Researcher: The target is a Cupin type-2 domain-containing protein from Candidatus Bathyarchaeota archaeon.

Target sequence: MTKLGIQVIEPETVIATDGVEDAVIDSVSNGATDTRGLSISVVRFPRGIRRPWSSHPQDQYAWIISGTGVIASEDGEVKLTSGTLVFIPANTMHQHGASYEAAMTQLSIIGGDKPRDTRLSFF

Starting minibinder: MLTVWFVIDLDKPDSGKAFVFNDGKELIAVEELSKEKVEKLLKLVEKIEEGKEKEVEFEGRRVLIRWREFKSGVSRDALIRVEILD

Predicted starting complex, target first:
Amino acid sequence: MTKLGIQVIEPETVIATDGVEDAVIDSVSNGATDTRGLSISVVRFPRGIRRPWSSHPQDQYAWIISGTGVIASEDGEVKLTSGTLVFIPANTMHQHGASYEAAMTQLSIIGGDKPRDTRLSFF
Amino acid sequence: MLTVWFVIDLDKPDSGKAFVFNDGKELIAVEELSKEKVEKLLKLVEKIEEGKEKEVEFEGRRVLIRWREFKSGVSRDALIRVEILD
Repeated sequence: MTKLGIQVIEPETVIATDGVEDAVIDSVSNGATDTRGLSISVVRFPRGIRRPWSSHPQDQYAWIISGTGVIASEDGEVKLTSGTLVFIPANTMHQHGASYEAAMTQLSIIGGDKPRDTRLSFF
Repeated sequence: MLTVWFVIDLDKPDSGKAFVFNDGKELIAVEELSKEKVEKLLKLVEKIEEGKEKEVEFEGRRVLIRWREFKSGVSRDALIRVEILD
């Protein structure tokens, strides 16, 4: 720990419990319980695995680190290659995960404060 | 004006979720659906062409409803959008 407040954060591996086949999450920062204000995780999706359709009140960025992802909205779905940054606006119904072509790893960044009501229970 | 998105797994249609939005823009609640509610919703939308918006009565309310099926490798989901008019 430096005098400048620089930190090296050890991620904590958790398993998502709300999917058909769980993605593996390495949580780096939990905006609901941290003072950093962002939820940051590395999420590893097995080939063809997606999270359930969902929405949340925070904006989300997802950077595709490796593999091939998909992002779906009511308007259809888009395939995502590595090096792609995806912006998911707050309150948007979406589904994302890995394509059938490859497993996918993403860096997820979700903005927001600590939850103050039941709408924030997803974080 | 309230908008509700219902998400129902068509391969396991005994539960589902409702995402409730204020003015169609702000998520204010997420609720679990009973099997009875899922059955009513699926019966209602079977009479509506996929992707078409239609005004109907649902549970005593006038609503605009549309729905689509989304298929992925692990699920078939009905996404049903209901806008409460009254």

Every structure and binding outcome here is a computed prediction, not a measurement.

What happens with leucine in place of both Trp5 and Phe70 in the binder?

Modeller: That variant ranks far worse, so the starting design remains the reference. Trp5, in the first strand, lies against the target's Glu74 and Met93, and Phe70, in the fifth, against its Trp53 and Glu74. With the leucines, no reliable complex emerges. Losing two broad aromatic faces may be too much, though their effects can't be separated.

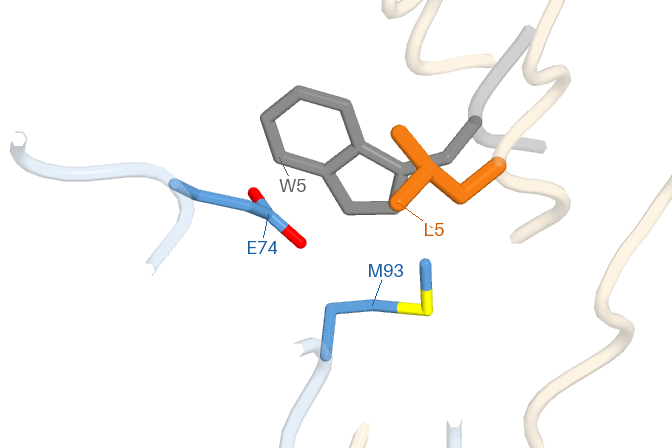
Leucine in place of Trp5 near the target's Glu74 and Met93, with the old side chain gray, the new one orange and target residues blue. These views use one predicted model apiece and draw its polar contacts as dashes; some don't hold up in repeat predictions, and the text doesn't count them.

Researcher: How about arginine in place of Leu27 and glutamate in place of Leu79?

Modeller: This is a far poorer predicted binder, with no dependable placement. In the reference, the loop residue Leu27 rests on the target's Ser55 and His56 and hydrogen-bonds through its backbone to Asn91. Leu79, in the sixth strand, meets the target's Trp53. Burying charges at these hydrophobic contacts is probably costly.

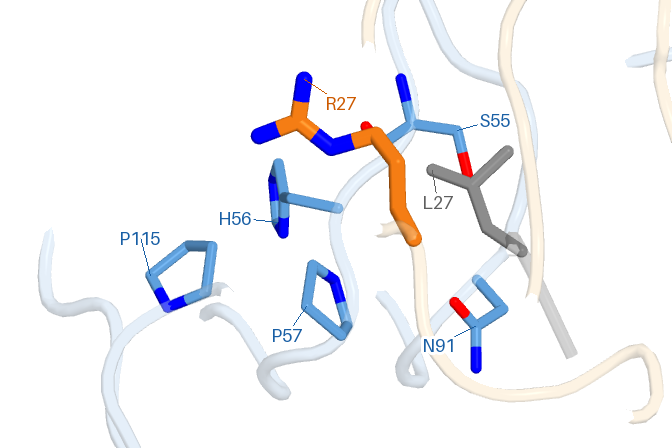
Arginine in place of Leu27, with the target's Ser55, His56 and Asn91.

Researcher: And tyrosine in place of Phe19, with arginine in place of Val30?

Modeller: It ranks worse. Tyr19, in the second strand, keeps phenylalanine's contacts with the target's Ser54, Ser55 and Met93. Arg30 forms a salt bridge to the target's Asp117, where valine had no steady partner, and the binder's Lys37 and Ile84 reach the target's Phe123. These added contacts don't explain the decline.

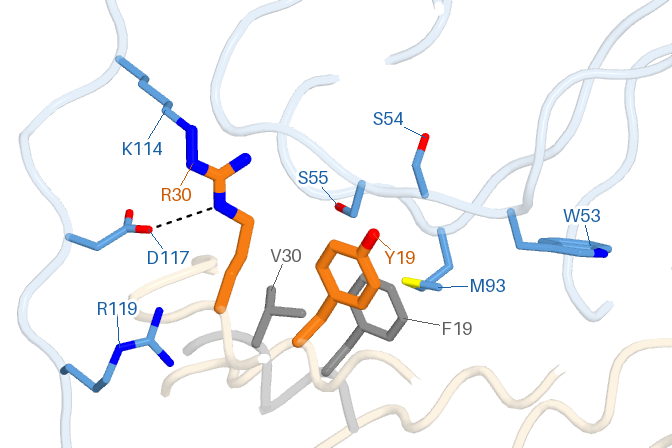
Tyrosine in place of Phe19 and arginine in place of Val30, with the target's Ser54, Ser55, Met93 and Asp117.

Researcher: What about histidine in place of Phe19 and leucine in place of Phe70?

Modeller: The pair ranks far worse and yields no trustworthy pose. Histidine offers a smaller, more polar ring to the target's Met93, and leucine offers no ring to its Trp53. Either could be responsible.

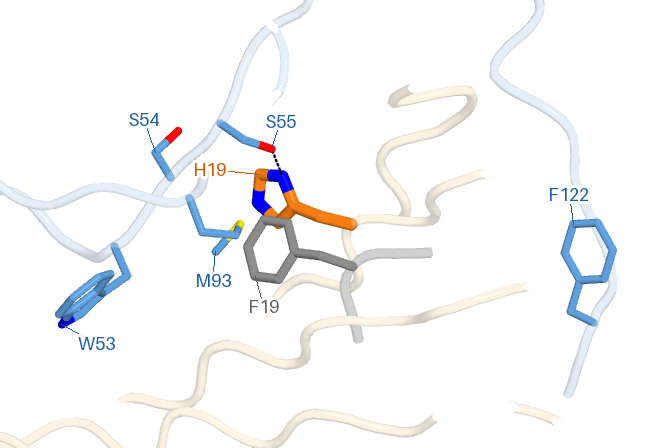
Histidine in place of Phe19, with the target's Ser54, Ser55 and Met93.

Researcher: Suppose the loop has leucine in place of Lys25 and histidine in place of Leu27.

Modeller: That makes a poorer predicted binder. Lys25's backbone hydrogen bond to the target's Asn91 gives way to a glancing touch. His27 keeps leucine's contacts and adds packing on Asn91, while the binder's Val4, Phe6 and Glu31 meet the target's Phe122. The lost bond or the more polar side chain at 27 might outweigh those gains.

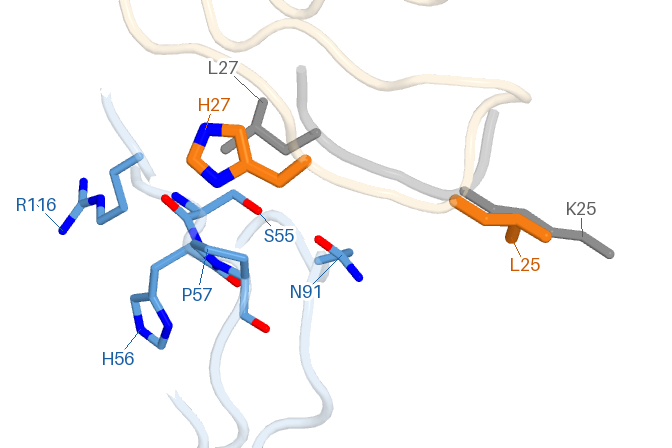
Leucine in place of Lys25 and histidine in place of Leu27, with the target's Ser55, His56 and Asn91.

Researcher: How does lysine in place of Phe19 fare, with alanine in place of Val74?

Modeller: It ranks far worse, and the complex is uncertain. The binder's Val74, in a loop, only brushes the target's Gly48 and Ile49. The likelier cause is therefore lysine, which puts a flexible, charged chain where a ring covered the target's Met93, but neither change is tested alone.

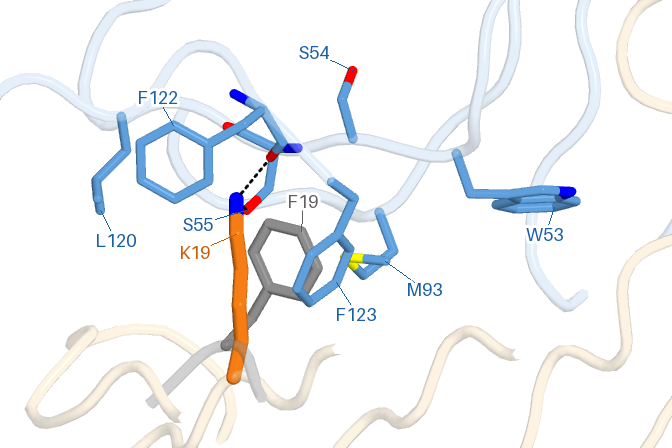
Lysine in place of Phe19, with the target's Ser54, Ser55 and Met93.

Researcher: What does tryptophan in place of Phe21 do by itself?

Modeller: It gives a far poorer predicted binder. Phe21, in the second strand, fits against the target's Asn91 and Met93, whereas the tryptophan variant has no convincing pose. The site seems to lack room for the larger double ring.

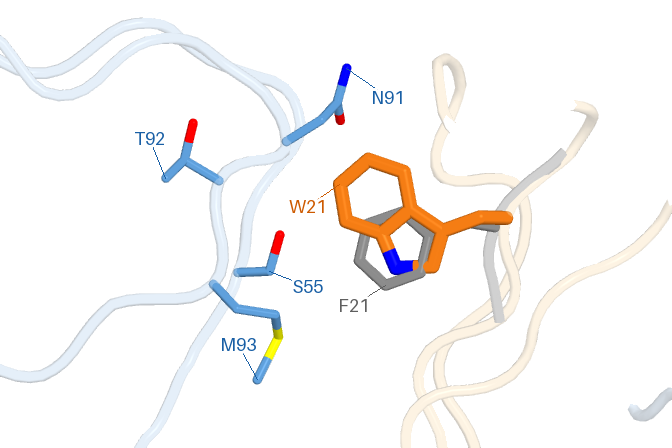
Tryptophan in place of Phe21, with the target's Asn91 and Met93.

Researcher: And arginine in place of Lys25, with phenylalanine in place of Leu79?

Modeller: The variant ranks worse, with no reliable placement. Arginine preserves the charge at a position that bonds to the target's Asn91 through its backbone. Phenylalanine is bulkier and stiffer than leucine, so crowding against the target's Trp53 is a plausible cause.

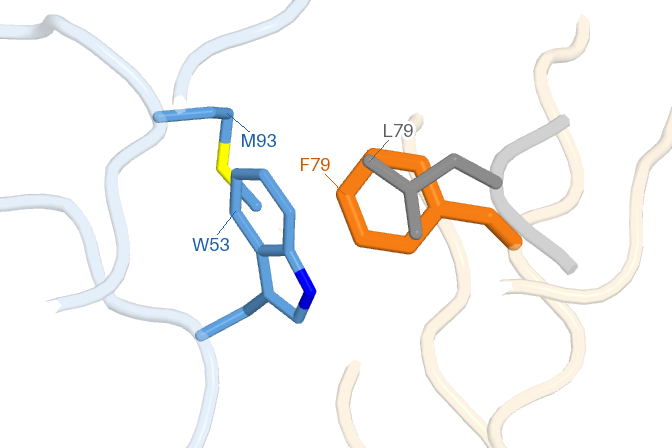
Phenylalanine in place of Leu79, with the target's Trp53 and Met93.

Researcher: What about methionine in place of Phe21 and arginine in place of Phe70?

Modeller: Together they rank worse. Met21 keeps the target's Met93 but loses Asn91, and Arg70 keeps its Trp53 but loses Glu74. The binder's Ser72 also leaves the target's Arg50, although Lys71 gains a backbone hydrogen bond to the target's Gln95. Flexible chains seem to cover these surfaces less fully than rings.

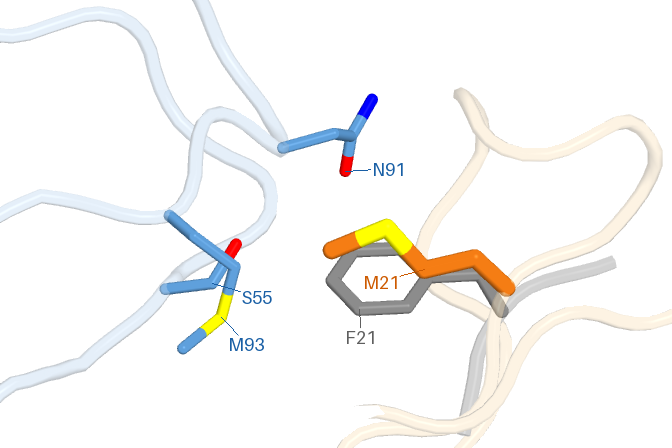
Methionine in place of Phe21, with the target's Ser55, Asn91 and Met93.

Researcher: How about tyrosine in place of Leu27 and leucine in place of Ile28?

Modeller: That is a poorer predicted binder. Tyr27 extends across the target's Ser55 and His56 to Pro57, but loses the backbone hydrogen bond to Asn91. Leu28 reaches the target's Leu120, where isoleucine had no lasting contact, and the binder's Val74 settles on the target's Ile49. The extra packing may not repay a disturbed loop.

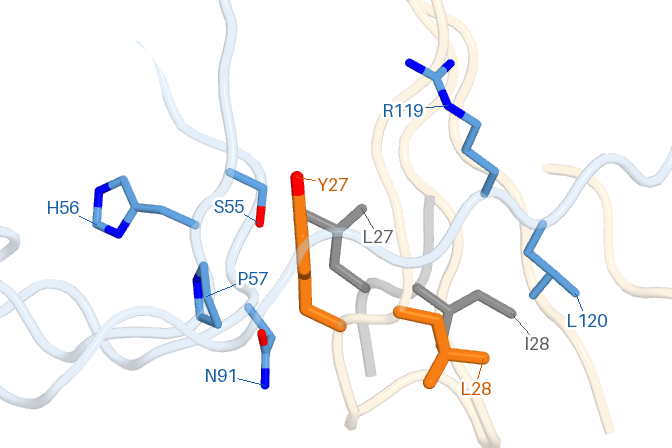
Tyrosine in place of Leu27 and leucine in place of Ile28, with the target's Ser55, His56, Pro57 and Leu120.

Researcher: And glutamate in place of Val30, with lysine in place of Arg68?

Modeller: This ranks better and becomes the reference. Glu30, in the third strand, grazes the target's Ser55, Thr118 and Arg119, where valine had no steady contact. Lys68, in the fifth strand, only brushes the target's Glu74, giving up arginine's hydrogen bond to that backbone. Lys25's bond to the target's Asn91 goes too. A negative charge near Arg119 might help, but the contacts don't account for the gain.

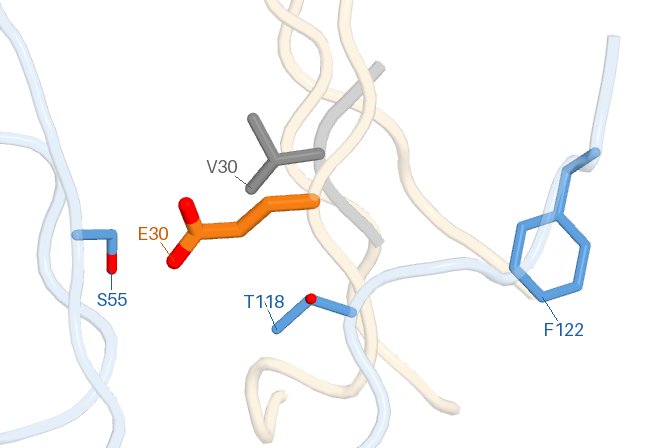
Glutamate in place of Val30, with the target's Ser55, Thr118 and Phe122.

Researcher: From there, what does valine in place of Phe70 do?

Modeller: It ranks far worse, leaving no credible pose. This single substitution shows how much position 70 matters. Short, branched valine probably cannot span the target's Trp53 and Glu74 as the ring does.

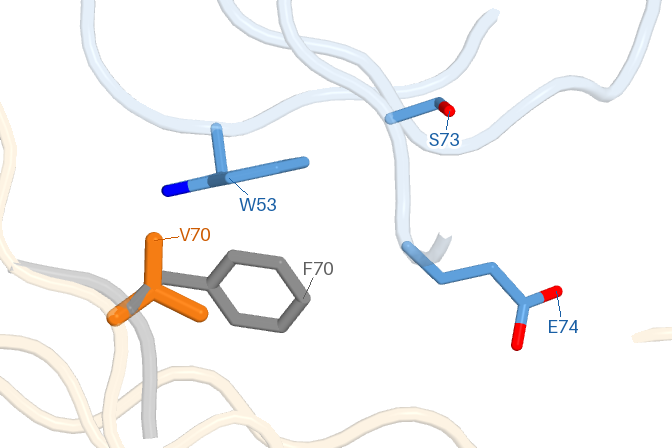
Valine in place of Phe70, with the target's Trp53, Ser73 and Glu74.

Researcher: What about tryptophan in place of Glu31 and glutamate in place of Ser72?

Modeller: The result is a far poorer predicted binder. Trp31, in the third strand, trades glutamate's hydrogen bonds to the target's Ser121 and Phe122 for packing on Leu120. Glu72 abandons serine's contact with the target's Arg50 and sits by its Glu77, where like charges should repel. The binder's Val20 also loses the target's Phe122, though Lys25 regains its bond to Asn91.

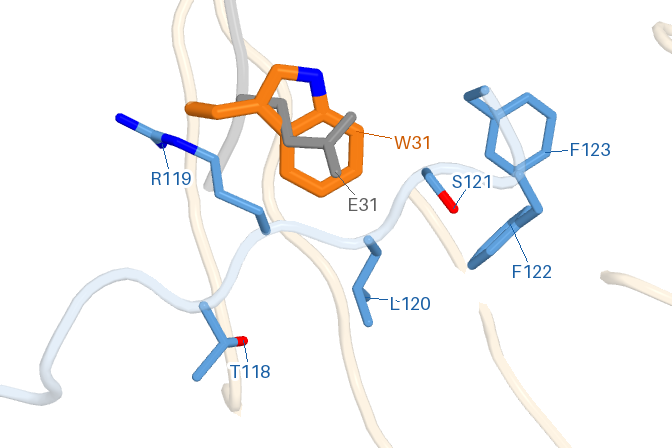
Tryptophan in place of Glu31, with the target's Leu120, Ser121 and Phe122.

Researcher: And phenylalanine in place of both Val20 and Leu79?

Modeller: That ranks far worse, with no well-defined complex. In the reference, the binder's Val20 touches the target's Phe122, and Leu79 its Trp53. Both substitutions add bulk, and the recurrence of Phe79 in a poorer variant hints that space there is limited.

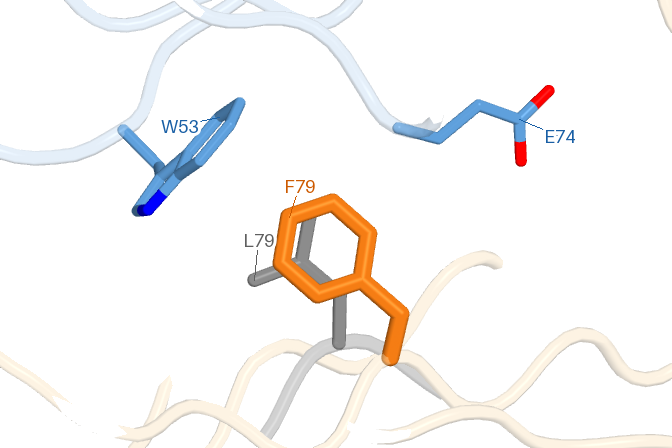
Phenylalanine in place of Leu79, with the target's Trp53 and Glu74.

Researcher: How does leucine in place of Phe21 fare, with alanine in place of Gly73?

Modeller: The combination ranks far worse. Phe21 now spans the target's Ser55, Asn91 and Met93, but leucine retains only Asn91. Ala73, in a loop, keeps glycine's backbone bond to the target's Tyr100 and adds packing and a backbone hydrogen bond with its Gly48. Lys25 also recovers its bond to Asn91. Since the lost contacts are at 21, leucine is the likelier cause.

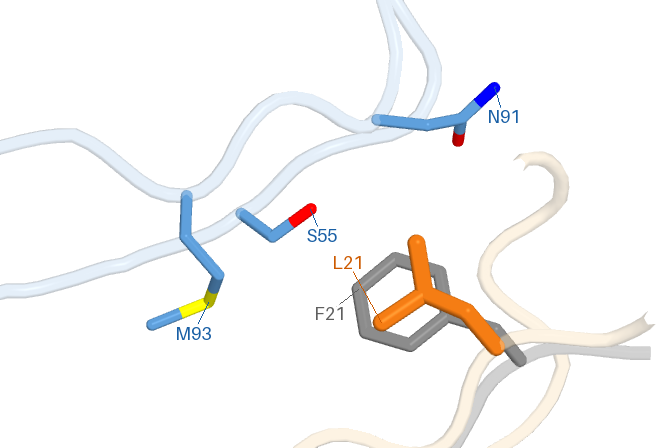
Leucine in place of Phe21, with the target's Ser55, Asn91 and Met93.

Researcher: What does phenylalanine in place of Trp5 do?

Modeller: It makes a better predicted binder and is carried into the reference. The smaller ring still lies against the target's Glu74 and Met93. The binder's Arg66 adds a salt bridge to the target's Asp75, and Phe70 reaches its Ala72 and Gly76. Meanwhile the binder's Leu2, Leu27 and Phe58 lose the target's Phe122, His56 and Phe123, respectively. Less bulk may let the fifth strand settle closer to the target's acidic loop.

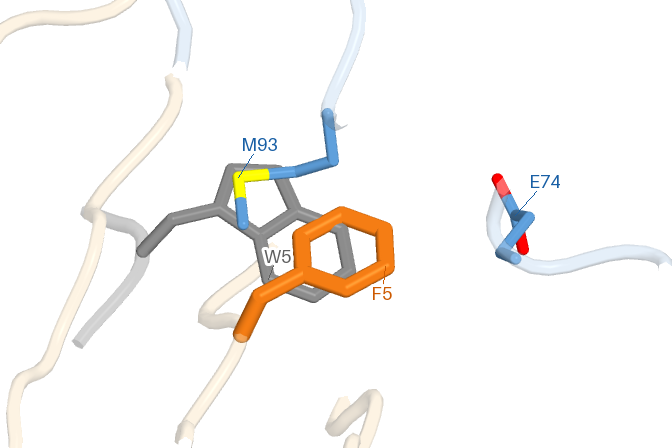
Phenylalanine in place of Trp5, with the target's Glu74 and Met93.

Researcher: And valine in place of Leu79, with proline in place of Arg81?

Modeller: These rank far worse. Leu79 now touches the target's Trp53 and Glu74, but valine reaches only Trp53. Pro81 loses arginine's salt bridge to Glu74 and scarcely touches it. Proline also lacks the backbone NH used in strand pairing, so it may distort the sixth strand.

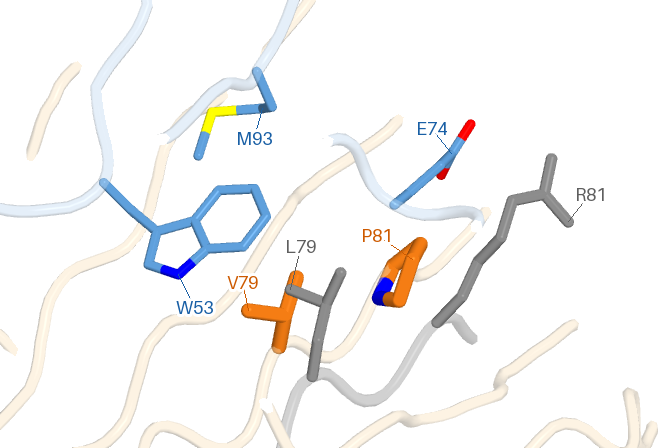
Valine in place of Leu79 and proline in place of Arg81, with the target's Trp53 and Glu74.

Researcher: What about leucine in place of Arg66 and tryptophan in place of Leu79?

Modeller: That variant is a far poorer predicted binder, without a dependable pose. Leucine cannot make Arg66's salt bridges to the target's Glu74 and Asp75, and tryptophan may crowd the target's Trp53. Either could explain it.

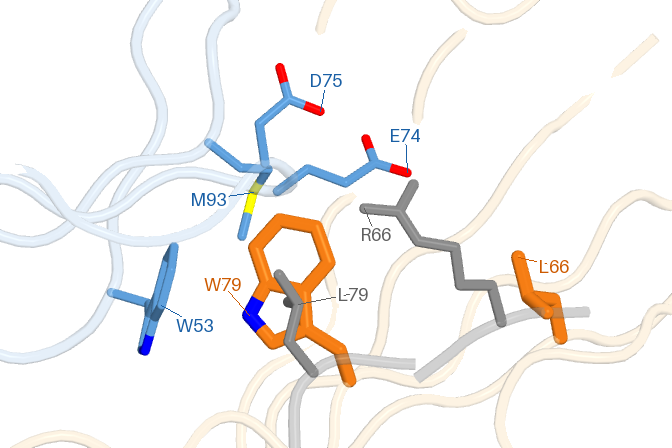
Leucine in place of Arg66 and tryptophan in place of Leu79, with the target's Trp53, Glu74 and Asp75.

Researcher: And tyrosine in place of Phe70, with alanine in place of Gly73?

Modeller: This ranks better and becomes the reference. Tyr70 preserves the ring's packing on the target's Trp53, Ala72 and Gly76, and adds hydrogen bonds, presumably through its hydroxyl, to the backbone of Ser73, Glu74 and Gly76. Ala73 keeps the backbone bond glycine now makes to the target's Gly48, adding packing there and a backbone bond to its Tyr100. The binder's Val74 shifts from the target's Ile49 to its Val20. Both substitutions plausibly contribute, but neither is isolated.

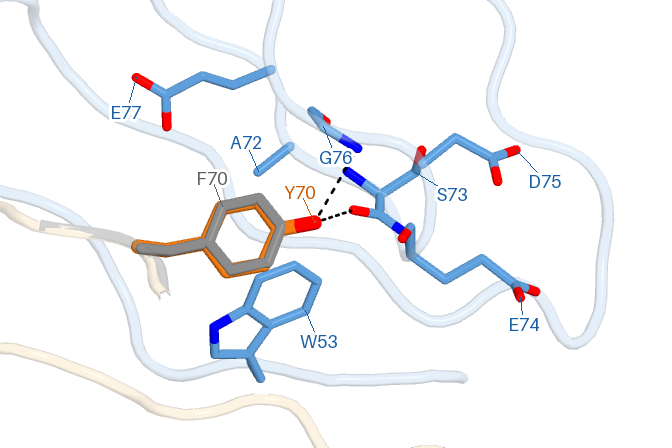
Tyrosine in place of Phe70, with the target's Trp53, Ala72, Ser73, Glu74 and Gly76.

Researcher: Which design ranks best overall?

Modeller: That one, which carries Phe5, Glu30, Lys68, Tyr70 and Ala73. It ranks far better than the start, and its interface is confidently predicted.

Final sequence: MLTVFFVIDLDKPDSGKAFVFNDGKELIAEEELSKEKVEKLLKLVEKIEEGKEKEVEFEGRRVLIRWKEYKSAVSRDALIRVEILD

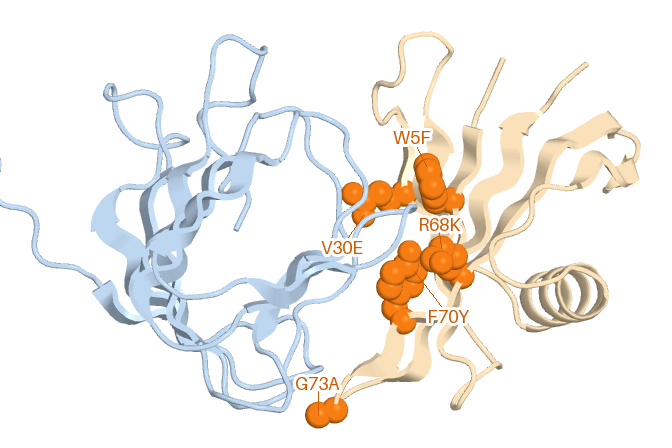
The final complex, with the target pale blue, the binder pale orange and side chains that differ from the start as orange spheres.

Researcher: What does this target want from a binder?

Modeller: The predictions favor phenylalanines at binder positions 5, 19 and 21 around the target's Met93. Size matters, since phenylalanine outranks tryptophan at both 5 and 21. The target's Trp53 is covered by the binder's Val7, Asp77, Leu79 and a ring at 70, where the best design's tyrosine also bonds to the neighboring target loop's backbone.

That loop's Glu74 and Asp75 suit positive partners, supplied by the binder's Arg66 and Arg81, with Lys68 alongside. At the edges, the predictions favor keeping Leu27, with its backbone bond to the target's Asn91, and small residues at 72 and 73, near the target's Gly48, Arg50 and Tyr100.

They argue against losing the rings at 19, 21 or 70, resizing or charging Leu79, removing those arginines, or putting an acid near the target's Glu77, although much of that evidence comes from paired substitutions. Extra contacts with the target's C-terminal end do not reliably improve predicted binding.